The target was an HTH arsR-type domain-containing protein, with this sequence: MVTPTLTQEITQLHADICSALADPKRILILYALAEQPRNVSEVAGEVGISQPAASRHLNILRERGMVSAKREGQAVVYMLVDARTIQALDLLRAVLADNLRTRGLLAETFLDPH

The minibinder started out as: MTLREYVRRQSELIARYEPEDGEGDEEEERKFAKFRPEMSALVAEFMQSPDFRRLRRAFPGLSPAILLMAIFLLSILQ

Backbone model:
């Protein structure tokens, strides 16, 4: 059962996550940072995007609380705030793999011809 | 509201408020301040829809939050 207070929390949390992860490149960035902390140049190389684009995505992720930044020498190094972010993404990917895409209304919505 | 309409409106909100190259922190923050309440309202409306209830019955082991996130991931990973 979902109460009004829980409903409000869910909708606001969902909006925040949608903003943070709306671009699949930001999801790829999170996986790259799960491997090790990285500076902007390293992130850009791992994800295959320009340094300005990587910097913009990292700033969005930092503003949304998913990554943090620390100055190390002359470079800024980014890292995940919480490794559980990747664990959650892995679980959601597993849910999608369990036929979610091929069942009922979801299949009608996402598998229809263009 | 149908699931198909929800997905379309979600995609439109994301596109409208996604920061563009060259925009500074002030514009990004302004877009997020508009996105957050609009997206929250859209989700609240969908959660009360017949299609969401159908999805809840079809996937009873998934919480509302997980179901919503799965729909989101399906839409952006296409």
């Amino acid at each position: 059962m979902v109460t009004p207070t829980l409903t409000q929390e869910i909708t606001q949390l969902h909006a925040d996550i949608c903003s943070a992860l709306a671009d699949p490149k930001r999801i790829l960035i999170l996986y790259a940072l799960a491997e090790q902390p990285r500076n902007v140049s390293e992130v850009a190389g791992e994800v295959g995007i320009s340094q300005p684009a990587a910097s913009r995505h990292l700033n969005i992720l930092r503003e949304r609380g998913m990554v943090s930044a620390k100055r190390e020498g002359q470079a800024v190094v980014y890292m995940l705030v919480d490794a559980r972010t990747i664990q959650a993404l892995d679980l959601l990917r597993a849910v999608l793999a369990d036929n979610l895409r091929t069942r009922g209304l979801l299949a009608e919505t996402f598998l229809d011809p263009h | 509201m149908t699931l198909r309409e929800y997905v379309r409106r979600q995609s439109e909100l994301i596109a409208r408020y996604e920061p563009e190259d060259g925009e500074g922190d002030e514009e990004e923050e302004r877009k997020f301040a508009k996105f957050r309440p609009e997206m929250s309202a859209l989700v609240a409306e969908f959660m009360q829809s017949p299609d969401f209830r159908r999805l809840r019955r079809a996937f009873p082991g998934l919480s509302p939050a997980i179901l919503l996130m799965a729909i989101f991931l399906l839409s952006i990973l296409q």

Every structure and every shift in binding described here came from computation, and none from experiment.

The first mutant, R4L/I76F, was predicted to be severely damaging. In the starting design, the binder's Arg4 hydrogen-bonded to the backbone of target Glu108, while its Ile76 only grazed the target's Leu21, Ala22, Pro24 and Ile27. A leucine side chain cannot make that bond, and phenylalanine may have been too bulky, but the mutant could not be placed reliably on the target, so both explanations remained guesses. The starting design stayed on as the parent.

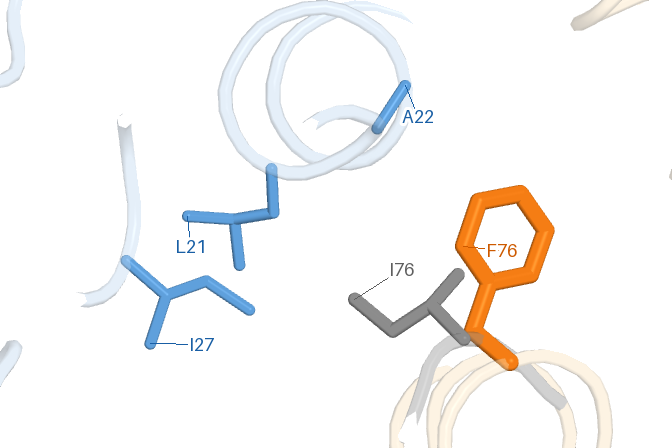
The I76F mutation near target Leu21, Ala22 and Ile27, with the old side chain in gray, the new one in orange and the target's residues in blue. These views use one predicted model apiece and draw its polar contacts as dashes; some don't hold up in repeat predictions, and the text doesn't count them.

Next came A70L, which was expected to help. Ala70, in the binder's fourth helix, had scarcely reached the target's Leu96 and Leu100. Leucine settled against target Leu92, Val95 and Leu96, and elsewhere binder Arg54 picked up a contact with target Leu105. The larger side chain probably filled space that alanine had left open over this greasy patch. This mutant became the parent.

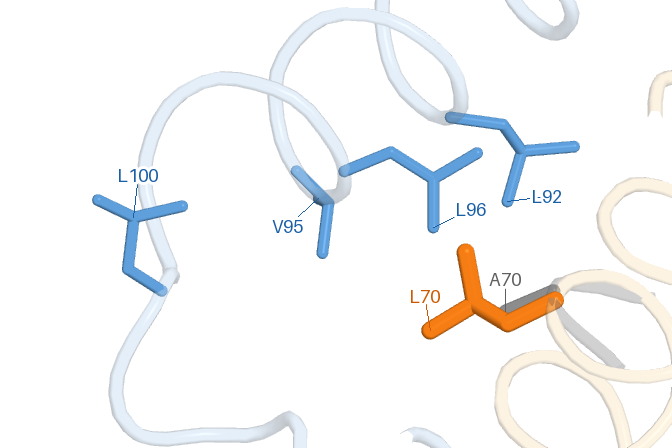
The A70L mutation beside target Leu92, Val95, Leu96 and Leu100.

I14L/R54A/F59M/F72N was expected to hurt badly. In the parent, binder Ile14, Arg54 and Phe59 had touched target Ala22, Leu105 and Thr102, respectively, and binder Phe72 had covered the target's Cys18, Leu21 and Ala22. No trustworthy complex emerged for the mutant. Putting a small, polar asparagine where a ring had covered nonpolar surface was a plausible cause, though the other mutations could have contributed.

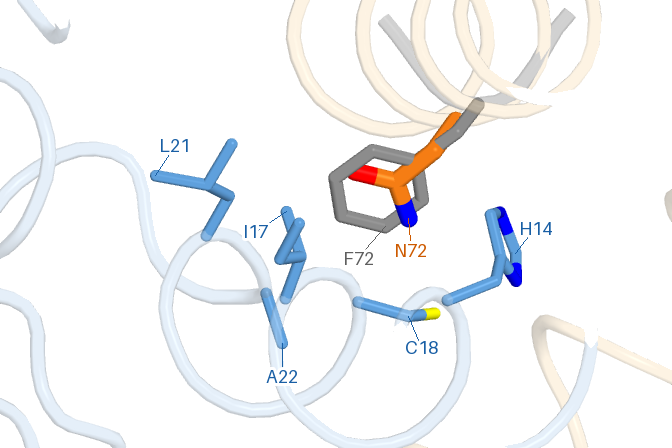
The F72N mutation with target His14, Ile17, Cys18, Leu21 and Ala22.

The combination F32E/K34A/V43T/L74A was predicted to be tolerated, with essentially no change. Binder Phe32 had rested against the target's Asp16, Ser19 and Arg64. Glutamate formed a salt bridge with that arginine but also brought a negative charge near the aspartate, so attraction and repulsion may have offset each other. Binder position 34 made no lasting contact either way. Thr43 of the binder kept target Thr11 and let go of His14, while its Ala74 kept target Leu96 and Phe110 and let go of Leu106. The parent was retained.

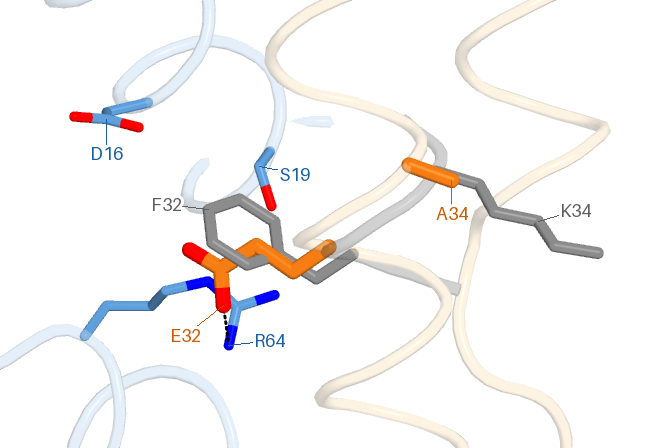
The F32E and K34A mutations, shown with target Asp16, Ser19 and Arg64.

For M39D/D51S/L70K/L73F, the predicted effect was highly damaging. Binder Met39 had lain against target Ala15, and binder Asp51 against target Leu105, while the binder's Leu70 and Leu73 shared the patch around target Leu92 and Leu96. The mutant had no dependable bound structure to inspect. Still, it placed charges at two hydrophobic contacts, and stripping water from a charge without offering it a partner is generally costly.

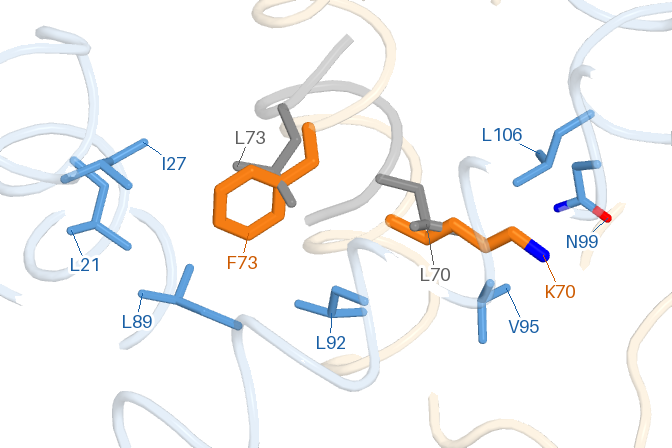
The L70K and L73F mutations among target residues including Leu21, Ile27, Leu89, Leu92 and Val95.

E18D/R36M was predicted to do serious damage. Glu18, in the loop after the binder's first helix, had formed a salt bridge with target Arg26, despite lying near target Asp23. Arg36, in the binder's second helix, had paired with target Asp16. One mutation shortened a charged side chain and the other removed a charge, but with the mutant's placement uncertain, this pair could not show which mattered.

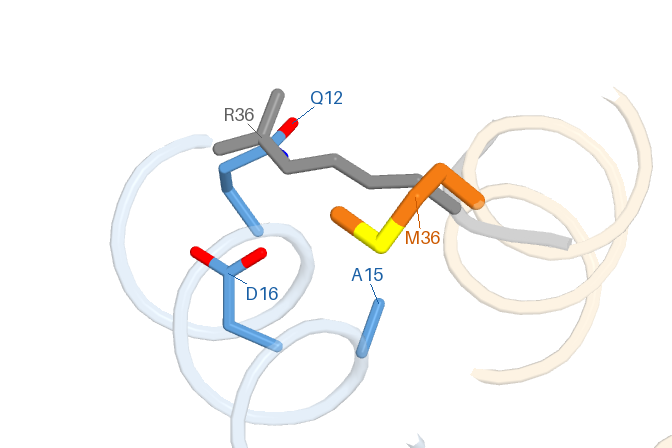
The R36M mutation next to target Gln12, Ala15 and Asp16.

Then came L3I/L68K/F72M/L73I, expected to hurt a great deal. The parent's Leu3 had contacted target Leu105, Leu106 and Thr109. Along the binder's fourth helix, Leu68 had met target His14, Phe72 the patch around target Cys18, and Leu73 the target's Leu92 and Leu96. The modelling gave no convincing arrangement afterward. Lysine introduced a charge, and the other replacements, though hydrophobic, changed shape, so several close fits may have been disturbed at once.

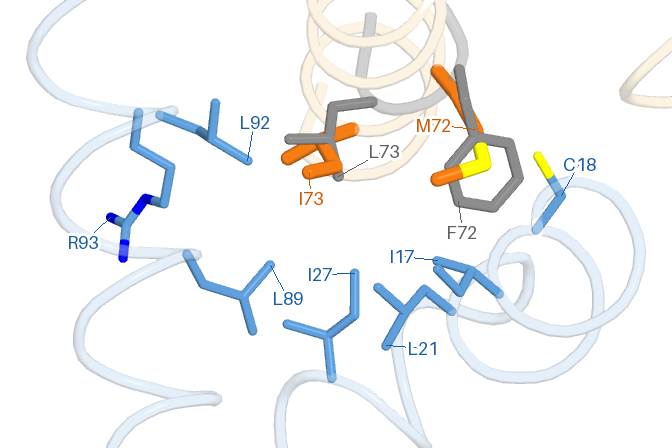
The F72M and L73I mutations with target residues including Ile17, Cys18, Leu21 and Leu92.

E20M/E28P/A44M/L73E was predicted to be damaging. Binder position 20 remained at the fringe of target Arg56, and the binder's new Met44 made fuller contact with target Thr7 and Thr11. However, proline at binder position 28 gave up a hydrogen bond to target Asn59 and may have strained the second helix. Binder Glu73 only skimmed target Leu92 and Leu96, where leucine had sat snugly, as might be expected of a charge facing an oily surface. These losses apparently outweighed the added contact.

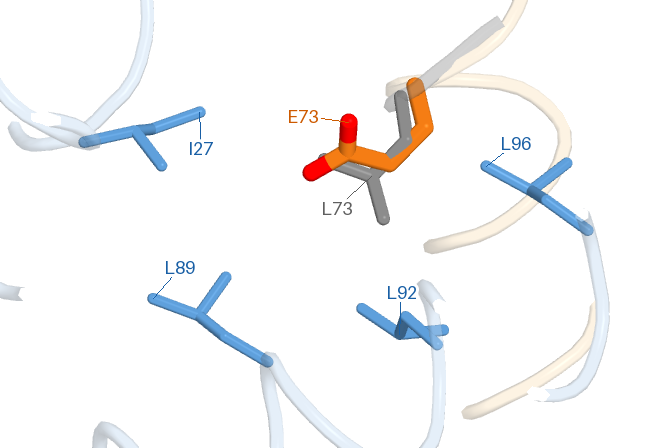
The L73E mutation facing target Ile27, Leu89, Leu92 and Leu96.

Two loop mutations, E18D/E20D, were together expected to hurt severely. Both kept the negative charge while shortening the side chain by one carbon. Binder position 20 was only marginally in touch with target Arg56 before and after, but binder Asp18 lost the salt bridge that glutamate had made with target Arg26. That made position 18 the likelier source of the damage.

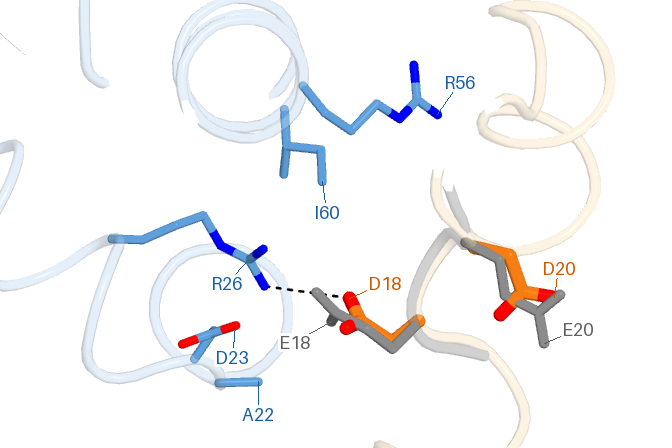
The E18D and E20D mutations with target Ala22, Asp23, Arg26, Arg56 and Ile60.

L3F/V7A/L70E/F72Y was predicted to be very damaging. In the binder's first helix, Phe3 met target Phe110 in place of Leu105, Leu106 and Thr109, while binder Ala7 lost valine's hold on that same ring. Binder Glu70 retained only Val95 of the target's hydrophobic patch. Binder Tyr72 gained a hydrogen bond to the backbone of target Cys18 but surrendered target Leu21 and Ala22. Other contacts shifted too, suggesting a broad loss of fit that the new bond could not repay.

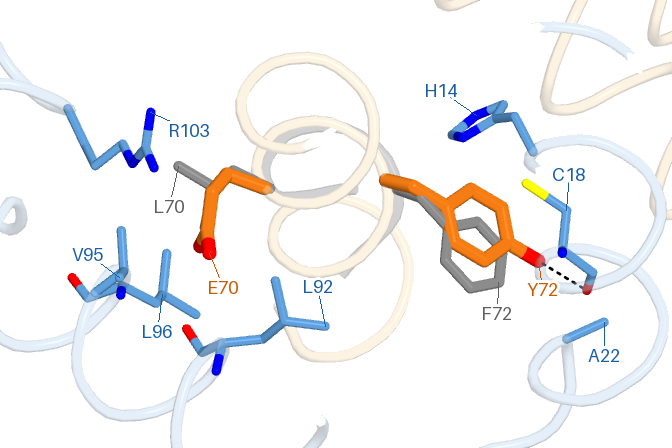
The F72Y and L70E mutations with target residues including Cys18, Ala22, Leu92, Val95 and Leu96.

Heavy damage was also predicted for F32E/F72L/S75A/L77A. In the parent, Phe32 and Phe72 had both lain against the target, Ser75 had touched target Phe110, and binder Leu77 had no persistent partner. The mutant yielded no reliable binding geometry. Since F32E had already appeared in a tolerated combination, suspicion fell more on the fourth-helix mutations, especially the loss of the ring at position 72, though none was isolated.

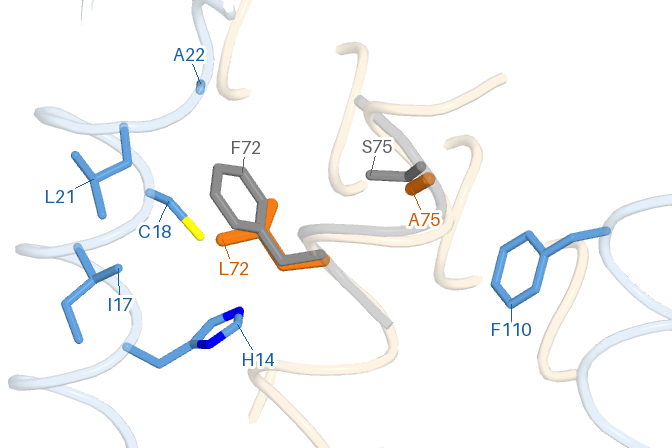
The F72L and S75A mutations with target His14, Ile17, Cys18, Leu21, Ala22 and Phe110.

On its own, E18D was expected to hurt greatly. Here binder Asp18 still formed the salt bridge with target Arg26 and still sat near target Asp23, and the only contact lost was between binder Ile71 and target Phe110. The contacts therefore did not explain so large an effect. Perhaps the shorter side chain forced a less comfortable loop geometry. In any case, this mutation could have accounted for the damage in both earlier mutants that carried it.

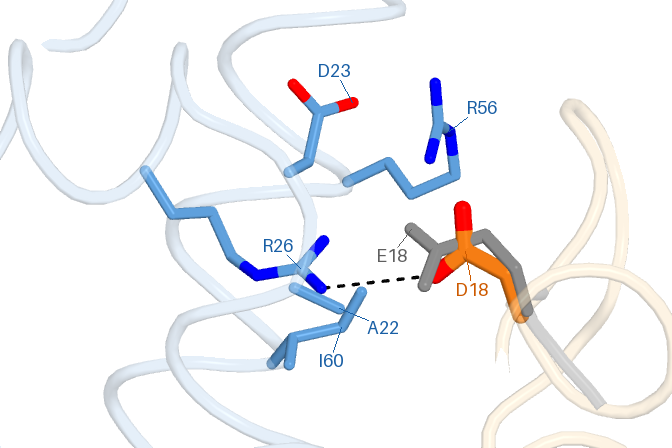
The E18D mutation near target Ala22, Asp23, Arg26, Arg56 and Ile60.

The charge reversal E20K was predicted to be tolerated, making no appreciable difference. Like glutamate before it, the binder's lysine merely brushed target Arg56, which suggested that the position lay too far out for its charge to matter. Elsewhere, binder Leu73 traded target Leu96 for Leu89, and binder Arg54 left target Leu105. The parent still carried A70L alone.

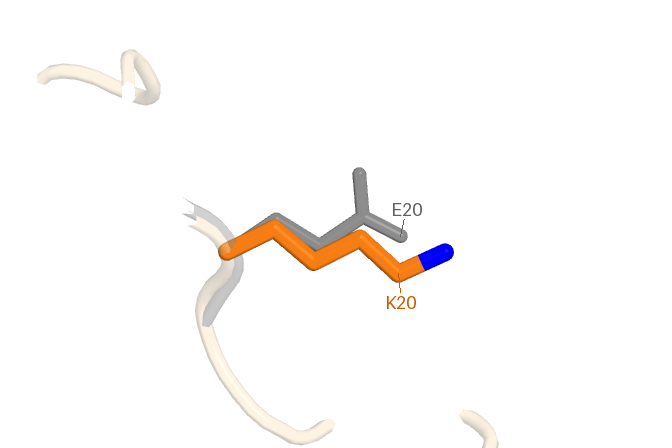
The E20K mutation, with no target residue near enough to be drawn.

V43T/L74A was predicted to be advantageous. As before, binder Thr43 held target Thr11 without His14, and binder Ala74 held target Leu96 and Phe110 without Leu106. The backbone of binder Leu68 gained a hydrogen bond to target His14, while binder Ile71 and Leu73 lost target Phe110 and Leu96, respectively. The contacts gave no clear reason for the gain, though a smaller residue at 74 may have let the fourth helix settle differently. The result also implied that F32E/K34A had cancelled this benefit earlier. Both mutations joined A70L in the new parent.

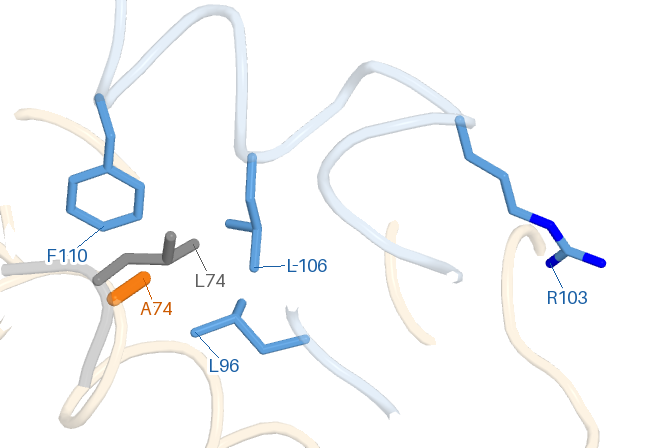
The L74A mutation among target Leu96, Arg103, Leu106 and Phe110.

Against that parent, E18D/R36M/S40A/I76V was expected to hurt badly. Binder Asp18 kept its pairing with target Arg26. Binder Met36 lay against target Ala15 and Asp16 without arginine's salt bridge, and binder Ala40 lost serine's hydrogen bond to the backbone of target Thr11. The binder's Val76 made closer contact with target Pro24. Because E18D had been so harmful alone, the other three could not be judged from this mutant.

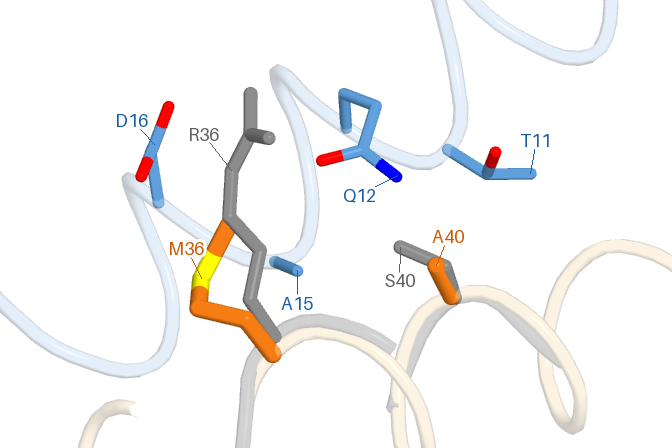
The R36M and S40A mutations along target Thr11, Gln12, Ala15 and Asp16.

E29R/R36M/A65L/S75N was expected to help. Binder Glu29 had lacked a stable partner, whereas arginine formed a salt bridge with target Glu63. Binder Met36 again exchanged a salt bridge for packing against target Ala15 and Asp16. In the binder's fourth helix, Leu65 extended alanine's contact with target Ile10 to Leu13 and His14, and binder Asn75 met target Phe110 more fully than serine had. The new charge pair and the extra buried surface were both plausible contributors, but could not be separated. All four mutations passed into the parent.

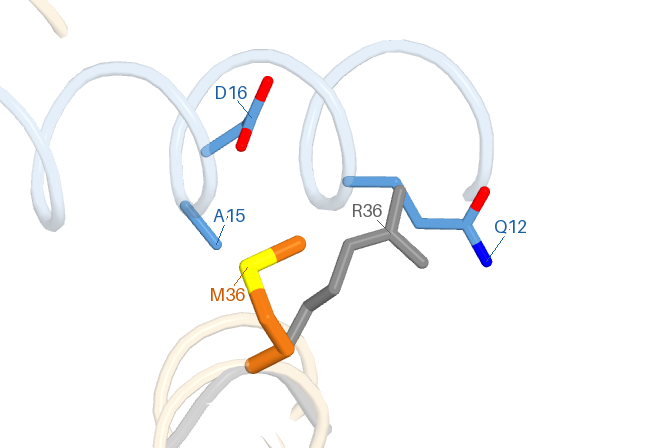
The R36M mutation alongside target Gln12, Ala15 and Asp16.

E18M/A44Q/R56I/F72Y was predicted to be strongly damaging. Binder Met18 touched target Asp23 but could not pair with target Arg26, and the binder's nearby Ile14, Pro19 and Asp25 lost target Ala22, Ile60 and Asn59, respectively. Binder Gln44 added a hydrogen bond to target Thr11, while binder position 56 lost only a glancing contact with target Val2. Binder Tyr72 again bonded to the backbone of target Cys18 and gave up Ala22. Disruption around the loop and at position 72 probably outweighed the added bonds, and the parent stood.

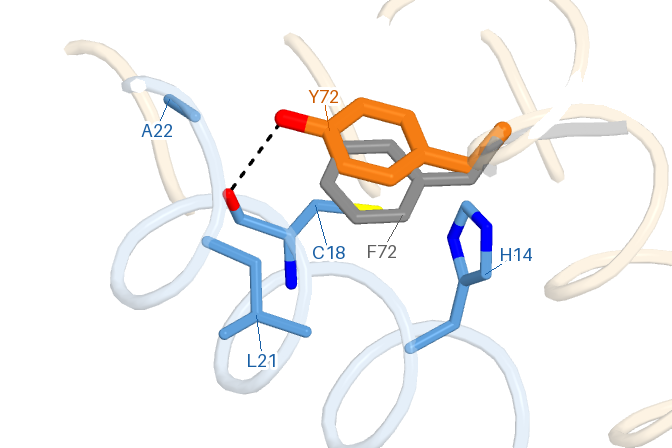
The F72Y mutation beside target His14, Cys18, Leu21 and Ala22.

The best design overall thus carried E29R/R36M/V43T/A65L/A70L/L74A/S75N and was predicted to be far better than the start, with a confidently modelled interface. Its sequence was: MTLREYVRRQSELIARYEPEDGEGDEEERRKFAKFMPEMSALTAEFMQSPDFRRLRRAFPGLSPLILLMLIFLANILQ

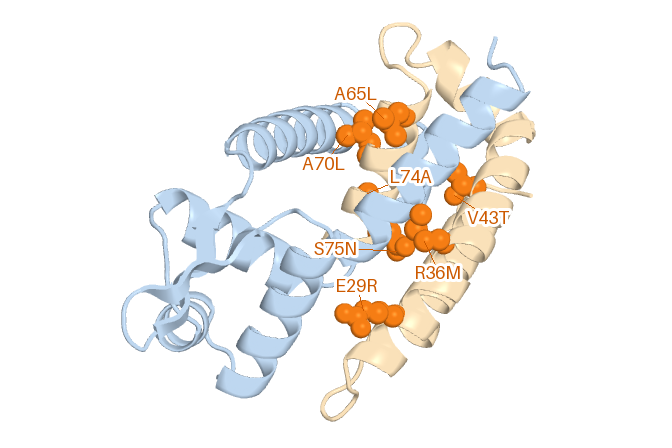
The whole final complex, with the target in pale blue, the binder in pale orange and the side chains that differ from the start as orange spheres.

Taken together, the predictions favored a largely hydrophobic fourth helix on the binder. The clearest gain came from leucine at position 70, against target Leu92, Val95 and Leu96. Phenylalanine at binder position 72 appeared to suit target Cys18, Leu21 and Ala22, and leucine at 73 to suit target Leu92, since every mutant replacing either fared worse, though always with other mutations present. More bulk was not a universal rule, because the favored combinations included both a larger Leu65 and a smaller Ala74.

Around that core, the predictions favored glutamate at binder position 18, opposite target Arg26, where even aspartate was very damaging. Binder Arg29, facing target Glu63, was favored as part of a group, as were the binder's Met36, Thr43 and Asn75, while its position 20 accepted either charge. They argued against shortening or neutralizing binder Glu18, placing charges at hydrophobic binder positions such as 70 and 73, and giving up close nonpolar packing in exchange for an extra hydrogen bond.